The target is a PKD domain-containing protein from Lysobacter.

Target sequence: MKTSVLSALVLTGALALGHSPNAHAAASADFQGLCAWNAAHTQFSCNFDANRPASNPTRCPGSFVWKYQWDFDDGSTLLTGNPVVSHTFPNAQDRFVSLTAICWSGETATRLRHVCTQFGTLGCLKVNGTWN

Starting minibinder sequence: SAEAFRRAVIEALGLTEEEYDRFMAAYEELEDERRESGNQNSEEALEETLEEMVSEGRREEFLRFLEEAKKLENPDDALEALEKLGREVKREEQ

Here is the predicted structure of the unmutated complex.
Amino acid sequence: MKTSVLSALVLTGALALGHSPNAHAAASADFQGLCAWNAAHTQFSCNFDANRPASNPTRCPGSFVWKYQWDFDDGSTLLTGNPVVSHTFPNAQDRFVSLTAICWSGETATRLRHVCTQFGTLGCLKVNGTWN
Amino acid sequence: SAEAFRRAVIEALGLTEEEYDRFMAAYEELEDERRESGNQNSEEALEETLEEMVSEGRREEFLRFLEEAKKLENPDDALEALEKLGREVKREEQ
């Protein structure tokens, strides 16, 4: 074996933390939603953005994002190259929406978020007409 | 794999290993800047990096390829197609 590949694996990243080769950081996924009710408050619609928040965007270190796989928890899914998607939910139920980023490297990362429809719930994606 | 992707891009863009490392570092820096400024154009950093580091003809072919590859149904086919592009580009360079 040419020493370049194995040298990188063995070379220096060894700390007490069970070091891995220093090839790249792991893929990660995150998103925000901009959600709003219809006039009758019977359904809501969201724009979801995988590039939000800017401080922790979906990324594929060492390659590029190939596609985004969305599961909207209402029986529908979407596989798209667009980091922004629009979706209308069929009713007012809370949803557990997931995003899986699929990297050109073959690596994936998944983020699940609770989309909450009741006021006062903490730690969830709210239907309030603002990005969160 | 990240290694297969790296090799395929090197061949498709006609880069050395060192040039690839600089390319990816520049791309990632521009992506971070784009995101911090709130710019929603997710393709901008890649296009800018290619304009600065890769010849026009190679850039156009690579970008066209990426658009077509997004129409494929699974990622293994996309990576295989990229590897094929790299081999074709390398053959044409003698």

All the structures and binding outcomes that follow are computed predictions, and none has been measured.

The first step is Q40S/L66I/E73R. In the starting binder, Leu66 on helix 4 rests against the target's Trp104, while the loop residues Gln40 and Glu73 only graze the target, at Asp49 and at Trp66 and Leu79 respectively. The combination is predicted to impair binding severely, so the starting design remains the running best. The variant cannot be placed reliably on the target. Leu66 has the most contact to lose, but the three mutations cannot be judged separately.

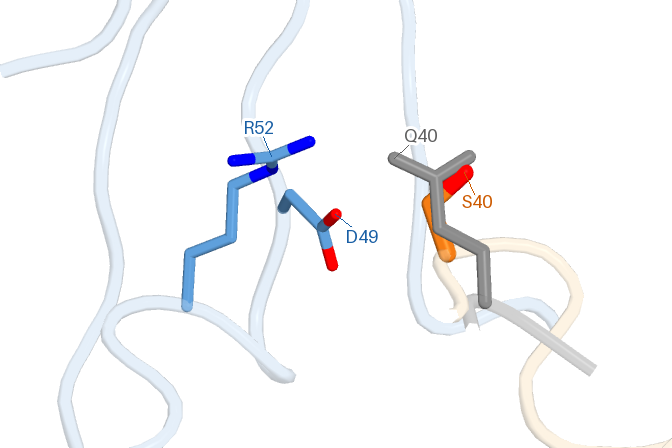
Q40S near target Asp49 and Arg52, with the variant overlaid on the earlier pose, the old side chain gray, the new one orange and target residues blue. Here and below, any dashes link polar atoms that lie close in one sampled model; the text counts only contacts that most of the models share.

Next, F65V shrinks a helix 4 residue whose ring lies against target Trp104. This is predicted to improve binding, and the variant becomes the running best. Val65 makes no steady contact with the target, and binder Phe23 loses its contact with target Phe64, so the contacts do not explain the gain. Possibly the large ring crowds the tryptophan.

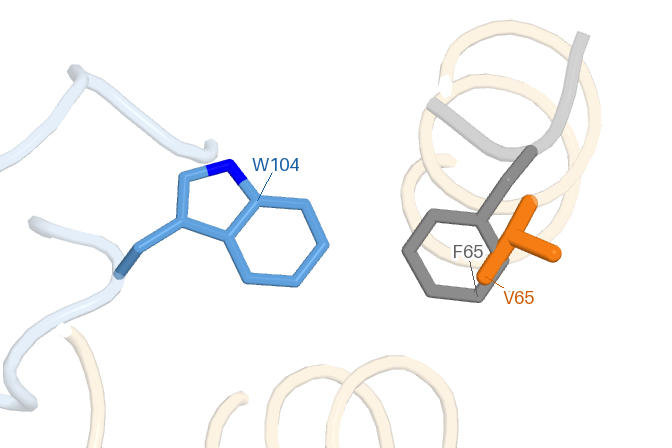
F65V beside the target's Trp104.

S42Q/L72S/P75L changes three contacting residues. Binder Ser42 touches target Pro83, Leu72 has a backbone hydrogen bond to target Lys67, and Pro75 sits against target Trp66 and Ile102. Predicted binding improves, and all three mutations are carried forward. Gln42 now hydrogen-bonds to the backbone of target Val65, Ser72 keeps the bond to Lys67, and Leu75 lies across target Trp66 and Trp104. Binder Phe23 regains target Phe64, while binder Phe62 and Leu82 come away from Phe64 and Trp104 respectively. The longer reach at 42 and the leucine spanning the tryptophans are both plausible contributors.

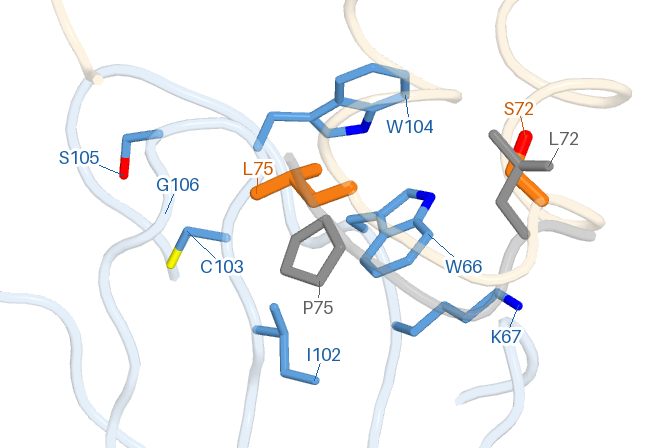
P75L and L72S with target Trp66, Lys67 and the stretch from Ile102 to Gly106.

L85F enlarges a helix 5 leucine that has no steady contact with the target. It is predicted to impair binding and is dropped. The phenylalanine finds no lasting contact either. Binder Leu82 returns to target Trp104, but Gln42 trades its hydrogen bond to target Val65 for contact with target Pro83, which suggests that the added bulk shifts how the helices sit.

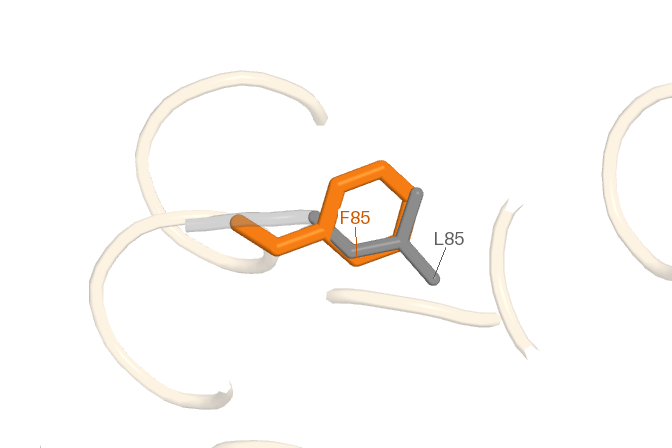
L85F, with no target residue close enough to draw.

L46I moves the branch point of a helix 3 side chain that leans on target Phe64. The mutation is predicted to improve binding and joins the running best. Ile46 still meets Phe64, binder Phe62 returns to that ring, and Gln42 now settles against target Phe64 and Val65. The benefit probably comes from a closer fit of several side chains around the ring, since the two isomers differ mainly in shape.

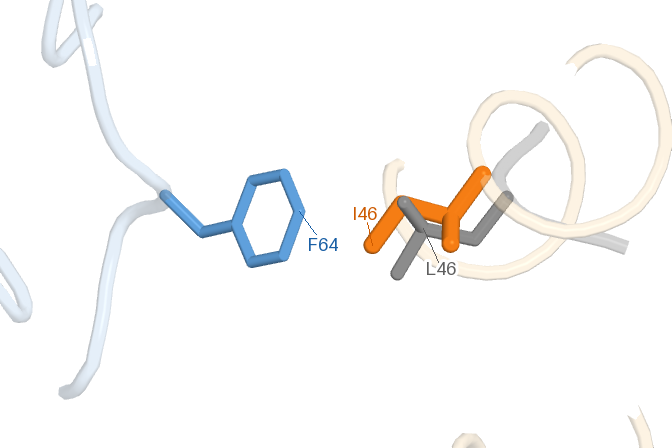
L46I next to the target's Phe64.

Further along helix 3, T49A trims a threonine with no stable target contact. Predicted binding is essentially unchanged, and the running best keeps Thr49. Alanine does not engage the target either, so the lost hydroxyl and methyl groups seem to matter little to the interface.

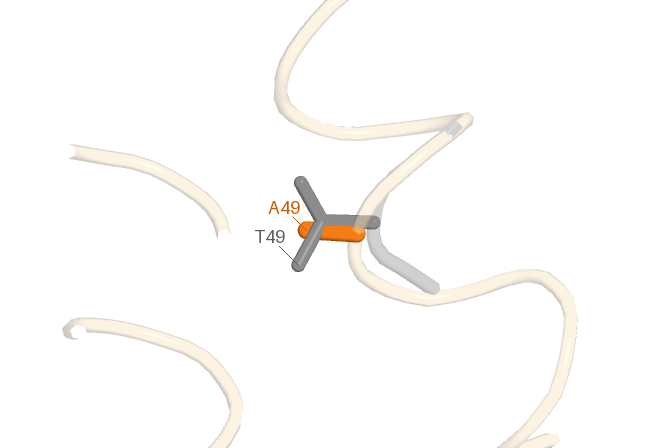
T49A, with the earlier binder overlaid on the new pose and no target residue near enough to show.

The next step is E36Q/K70E/A78L. Binder Glu36 brushes target Ala54, Lys70 has a backbone hydrogen bond to target Lys67 and touches target Gly81, and Ala78 is tucked against target Trp66 and Trp104. Together the mutations are predicted to impair binding badly, and none is kept. Gln36 still brushes Ala54, Glu70 retains the bond but loses Gly81, and Leu78 meets only Trp104. Binder Gln42 also stops packing against target Val65. Leucine may be too large for the space by the tryptophans, although the charge reversal at 70 could also be responsible.

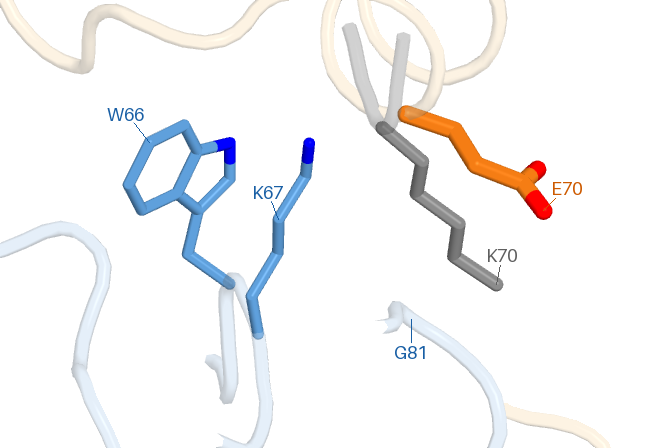
K70E with target Trp66, Lys67 and Gly81.

Q42F replaces the glutamine that lies along target Phe64 and Val65 and hydrogen-bonds to the Val65 backbone. Binding is predicted to be greatly impaired, so Gln42 stays. Phe42 touches Phe64 but has neither interaction with Val65, and binder Phe62 loses Phe64. A broad, rigid ring apparently cannot follow the path of the slimmer glutamine, and it may displace a neighbour.

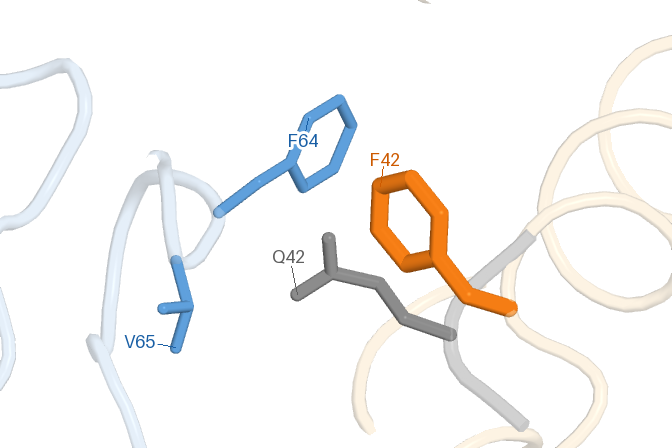
Q42F alongside target Phe64 and Val65.

On helix 2, M24I alters a methionine that stretches over target Gly62, Ser63 and Phe64. The predicted effect on binding is neutral, and Met24 is retained. Ile24 reaches Gly62 and Phe64 but not Ser63, and binder Phe62 slips off Phe64. Hydrophobic cover for this target loop seems sufficient in either shape.

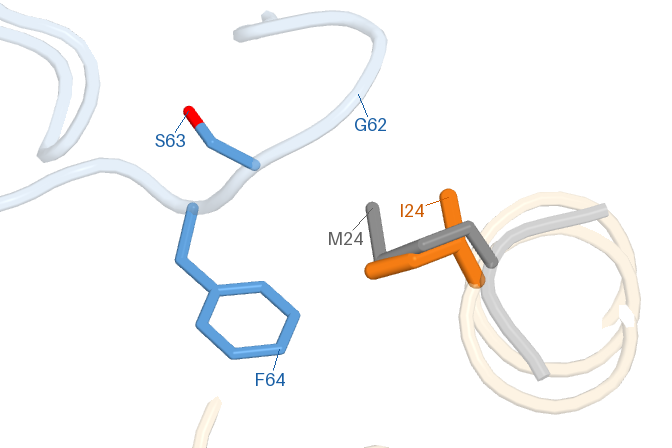
M24I with the target's Gly62, Ser63 and Phe64.

L75F puts an aromatic ring where the binder's leucine spans target Trp66 and Trp104. This is predicted to leave binding much as it is, and the running best keeps Leu75. Phe75 holds both tryptophans and adds target Gly106, while binder Ala2 gains a main-chain hydrogen bond with target Ser105. The extra contacts bring no evident benefit, perhaps because leucine already covers the useful surface.

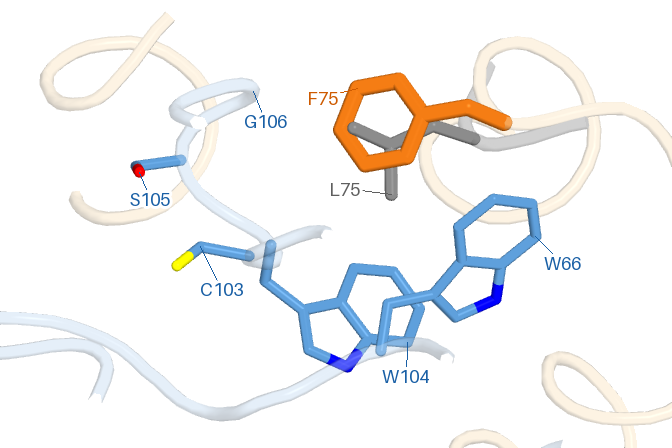
L75F among target Trp66, Cys103, Trp104, Ser105 and Gly106.

E28Q/Q42E/L79V involves three helices. Binder Glu28 hydrogen-bonds to the backbone of target Gly62, Gln42 engages target Phe64 and Val65, and Leu79 rests on target Trp104. The set is predicted to impair binding sharply and is discarded. Gln28 has no steady contact, Glu42 only skims its former partners, and binder Lys70 leaves target Gly81, though Val79 still meets Trp104. Losing both hydrogen bonds may contribute. Unlike glutamine, a charged glutamate side chain cannot donate a hydrogen bond, and it is costly to bury against nonpolar groups, but its effect is not isolated here.

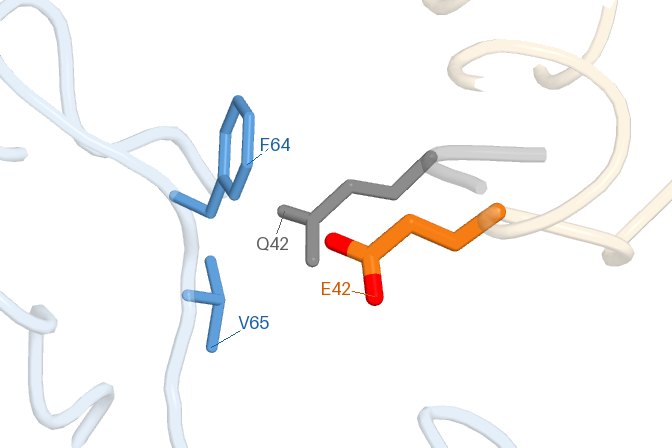
Q42E near target Phe64 and Val65.

In K71R/S72N/L79G, the binder residues being replaced are Lys71, which grazes target Lys67, Ser72, with its backbone hydrogen bond to the same lysine, and Leu79, on target Trp104. A large impairment of binding is predicted, and the running best stands. No dependable model of the complex emerges, so there are no new contacts to read. Glycine at 79 is a reasonable suspect, because it removes a hydrophobic side chain and tends to destabilize helices, but the other mutations may share the blame.

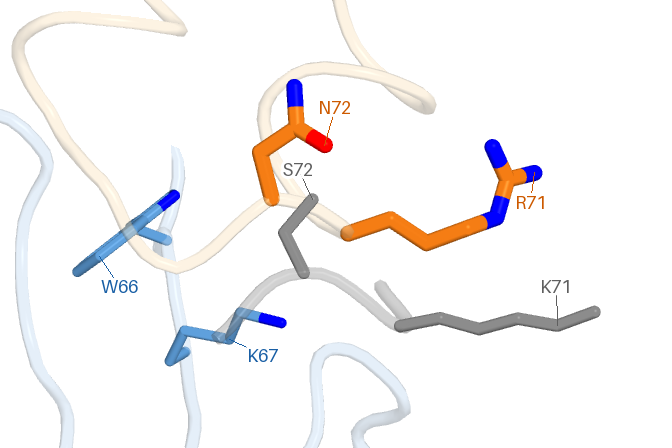
S72N and K71R with target Trp66 and Lys67.

Q42M returns to the glutamine that packs along target Phe64 and Val65 and bonds to the latter's backbone. Binding is predicted to stay about the same, so Gln42 is kept. Met42 packs against both residues without the hydrogen bond, while binder Phe62 and Lys70 lose target Phe64 and Gly81 respectively. Set beside Q42F, this suggests that a long, flexible, uncharged side chain matters more here than the hydrogen bond itself.

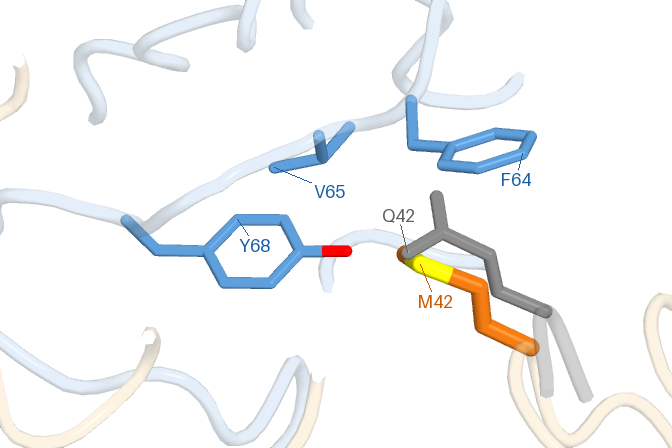
Q42M with the target's Phe64, Val65 and Tyr68.

Y20F/Y27F/E73D removes two hydroxyls from helix 2 and shortens an acidic loop residue. Binder Tyr27 lies against target Phe64, whereas Tyr20 and Glu73 make only glancing contact with target Gly62 and Trp66 respectively. This step is predicted to improve binding and gives the new running best. Phe20 and Phe27 keep the tyrosines' contacts, and Asp73 adds just a light touch on target Lys67. Such small differences do not explain the gain. A less polar setting for Phe64 might help, but no single mutation can be credited.

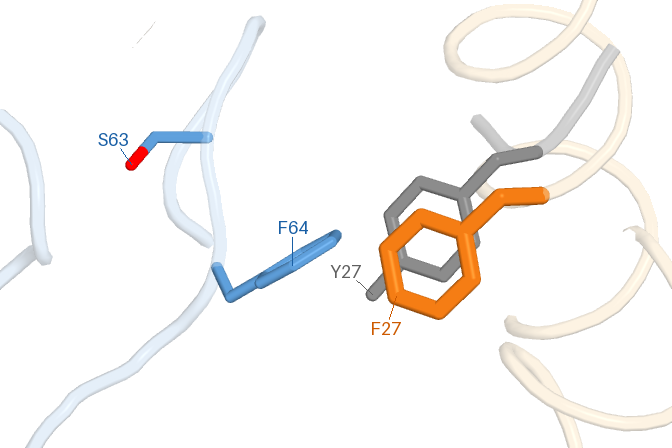
Y27F beside target Ser63 and Phe64.

F62Y adds a hydroxyl to the helix 4 ring that contacts target Phe64. Predicted binding is strongly impaired, and Phe62 remains. Tyr62 hardly reaches Phe64, and binder Leu66 loses its own contact with that ring. The Phe62 contact also disappears with M24I and Q42M at no evident cost, so its loss alone is an unlikely cause. More probably, the hydroxyl fits poorly in nonpolar surroundings and upsets the local packing.

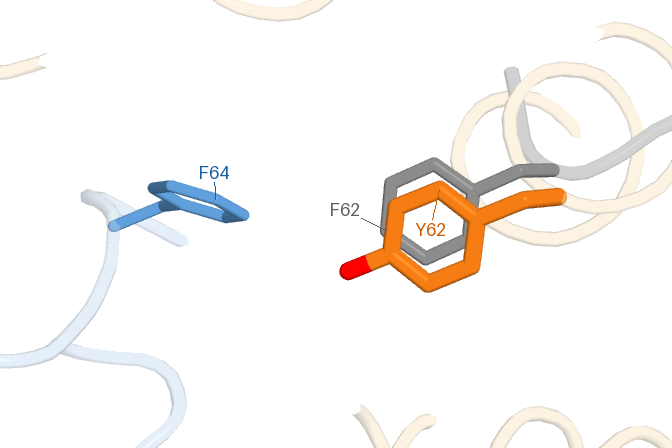
F62Y next to target Phe64.

S1Y/F5R/Q42N changes the binder's N-terminal region along with helix 3. Ser1 shares a main-chain hydrogen bond with target Ser105, Phe5 bridges target Ser63, Phe64 and Trp104, and Gln42 holds target Phe64 and Val65. The trio is predicted to impair binding heavily and is not carried forward. The variant has no trustworthy position on the target. Arginine would bring a charge into an aromatic cluster, and asparagine has less reach than glutamine, though neither effect can be separated from that of the tyrosine.

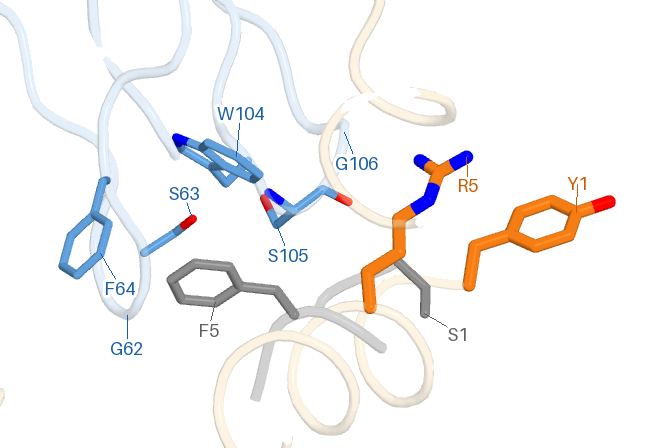
F5R and S1Y, with the variant overlaid on the earlier pose, beside target Gly62 to Phe64 and Trp104 to Gly106.

R35K swaps one basic residue for another on helix 2. Arg35 lies against target Ala54 and Pro57 and hydrogen-bonds to the backbone of target Thr58, close to the like charge of target Arg59. The mutation is predicted to impair binding, so Arg35 stays. Lys35 keeps Pro57 and remains near Arg59, but loses Ala54 and the hydrogen bond. It seems to bear the repulsion without the compensation offered by arginine's longer side chain and flat guanidinium group.

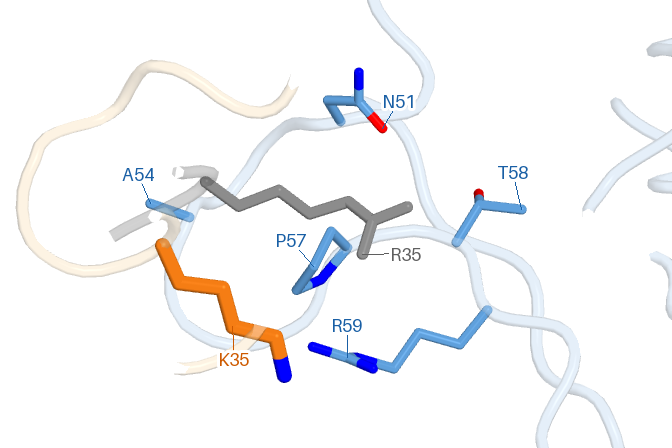
R35K with target Asn51, Ala54, Pro57, Thr58 and Arg59.

The best design overall carries Y20F/Y27F/S42Q/L46I/F65V/L72S/E73D/P75L. It is predicted to bind far better than the starting design, and its interface is modelled with confidence.

Final sequence: SAEAFRRAVIEALGLTEEEFDRFMAAFEELEDERRESGNQNQEEAIEETLEEMVSEGRREEFLRVLEEAKKSDNLDDALEALEKLGREVKREEQ

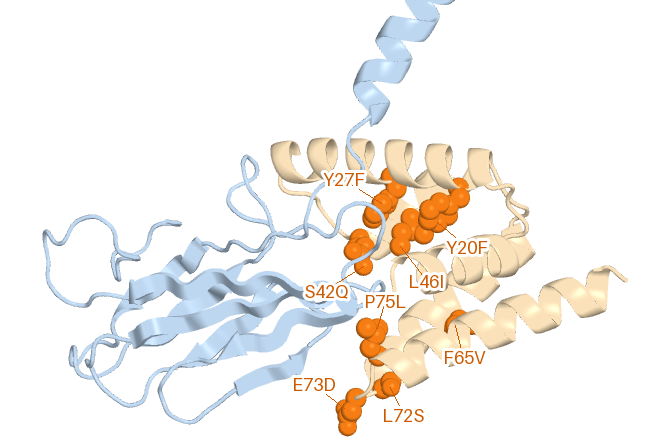
The whole final complex, with the target pale blue, the binder pale orange and the side chains that differ from the start as orange spheres.

The predictions favor a binder that fits nonpolar side chains closely around the target's Phe64, Trp66 and Trp104. Binder Phe23, Met24, Phe27, Ile46 and Phe62 surround Phe64, while Phe5 and Leu66 link that ring to Trp104. Binder Ala69, Leu75, Ala78 and Leu82 cover Trp104, with Leu75 and Ala78 also reaching Trp66. Shape appears to count for more than size. Isoleucine is preferred to leucine at binder position 46 and valine to phenylalanine at 65, whereas 24 accepts methionine or isoleucine and 75 accepts leucine or phenylalanine. Position 42 does best with a long, flexible, neutral side chain, glutamine or methionine, lying along target Phe64 and Val65.

Around this core, the favored design makes polar contacts that mostly involve backbone atoms. Binder Ser1 bonds to target Ser105, Glu28 to Gly62, Ala69 to Trp66, and Lys70 and Ser72 to Lys67. Binder Asp32 forms a salt bridge with target Arg59, and position 35 favors arginine, which reaches the backbone of target Thr58.

The predictions argue most directly against tyrosine at binder position 62 and phenylalanine at 42, and less strongly against lysine at 35 and phenylalanine at 85. A charge at 5 or 42, extra bulk at 78 and glycine at 79 also look worth avoiding, although each is seen only alongside other mutations.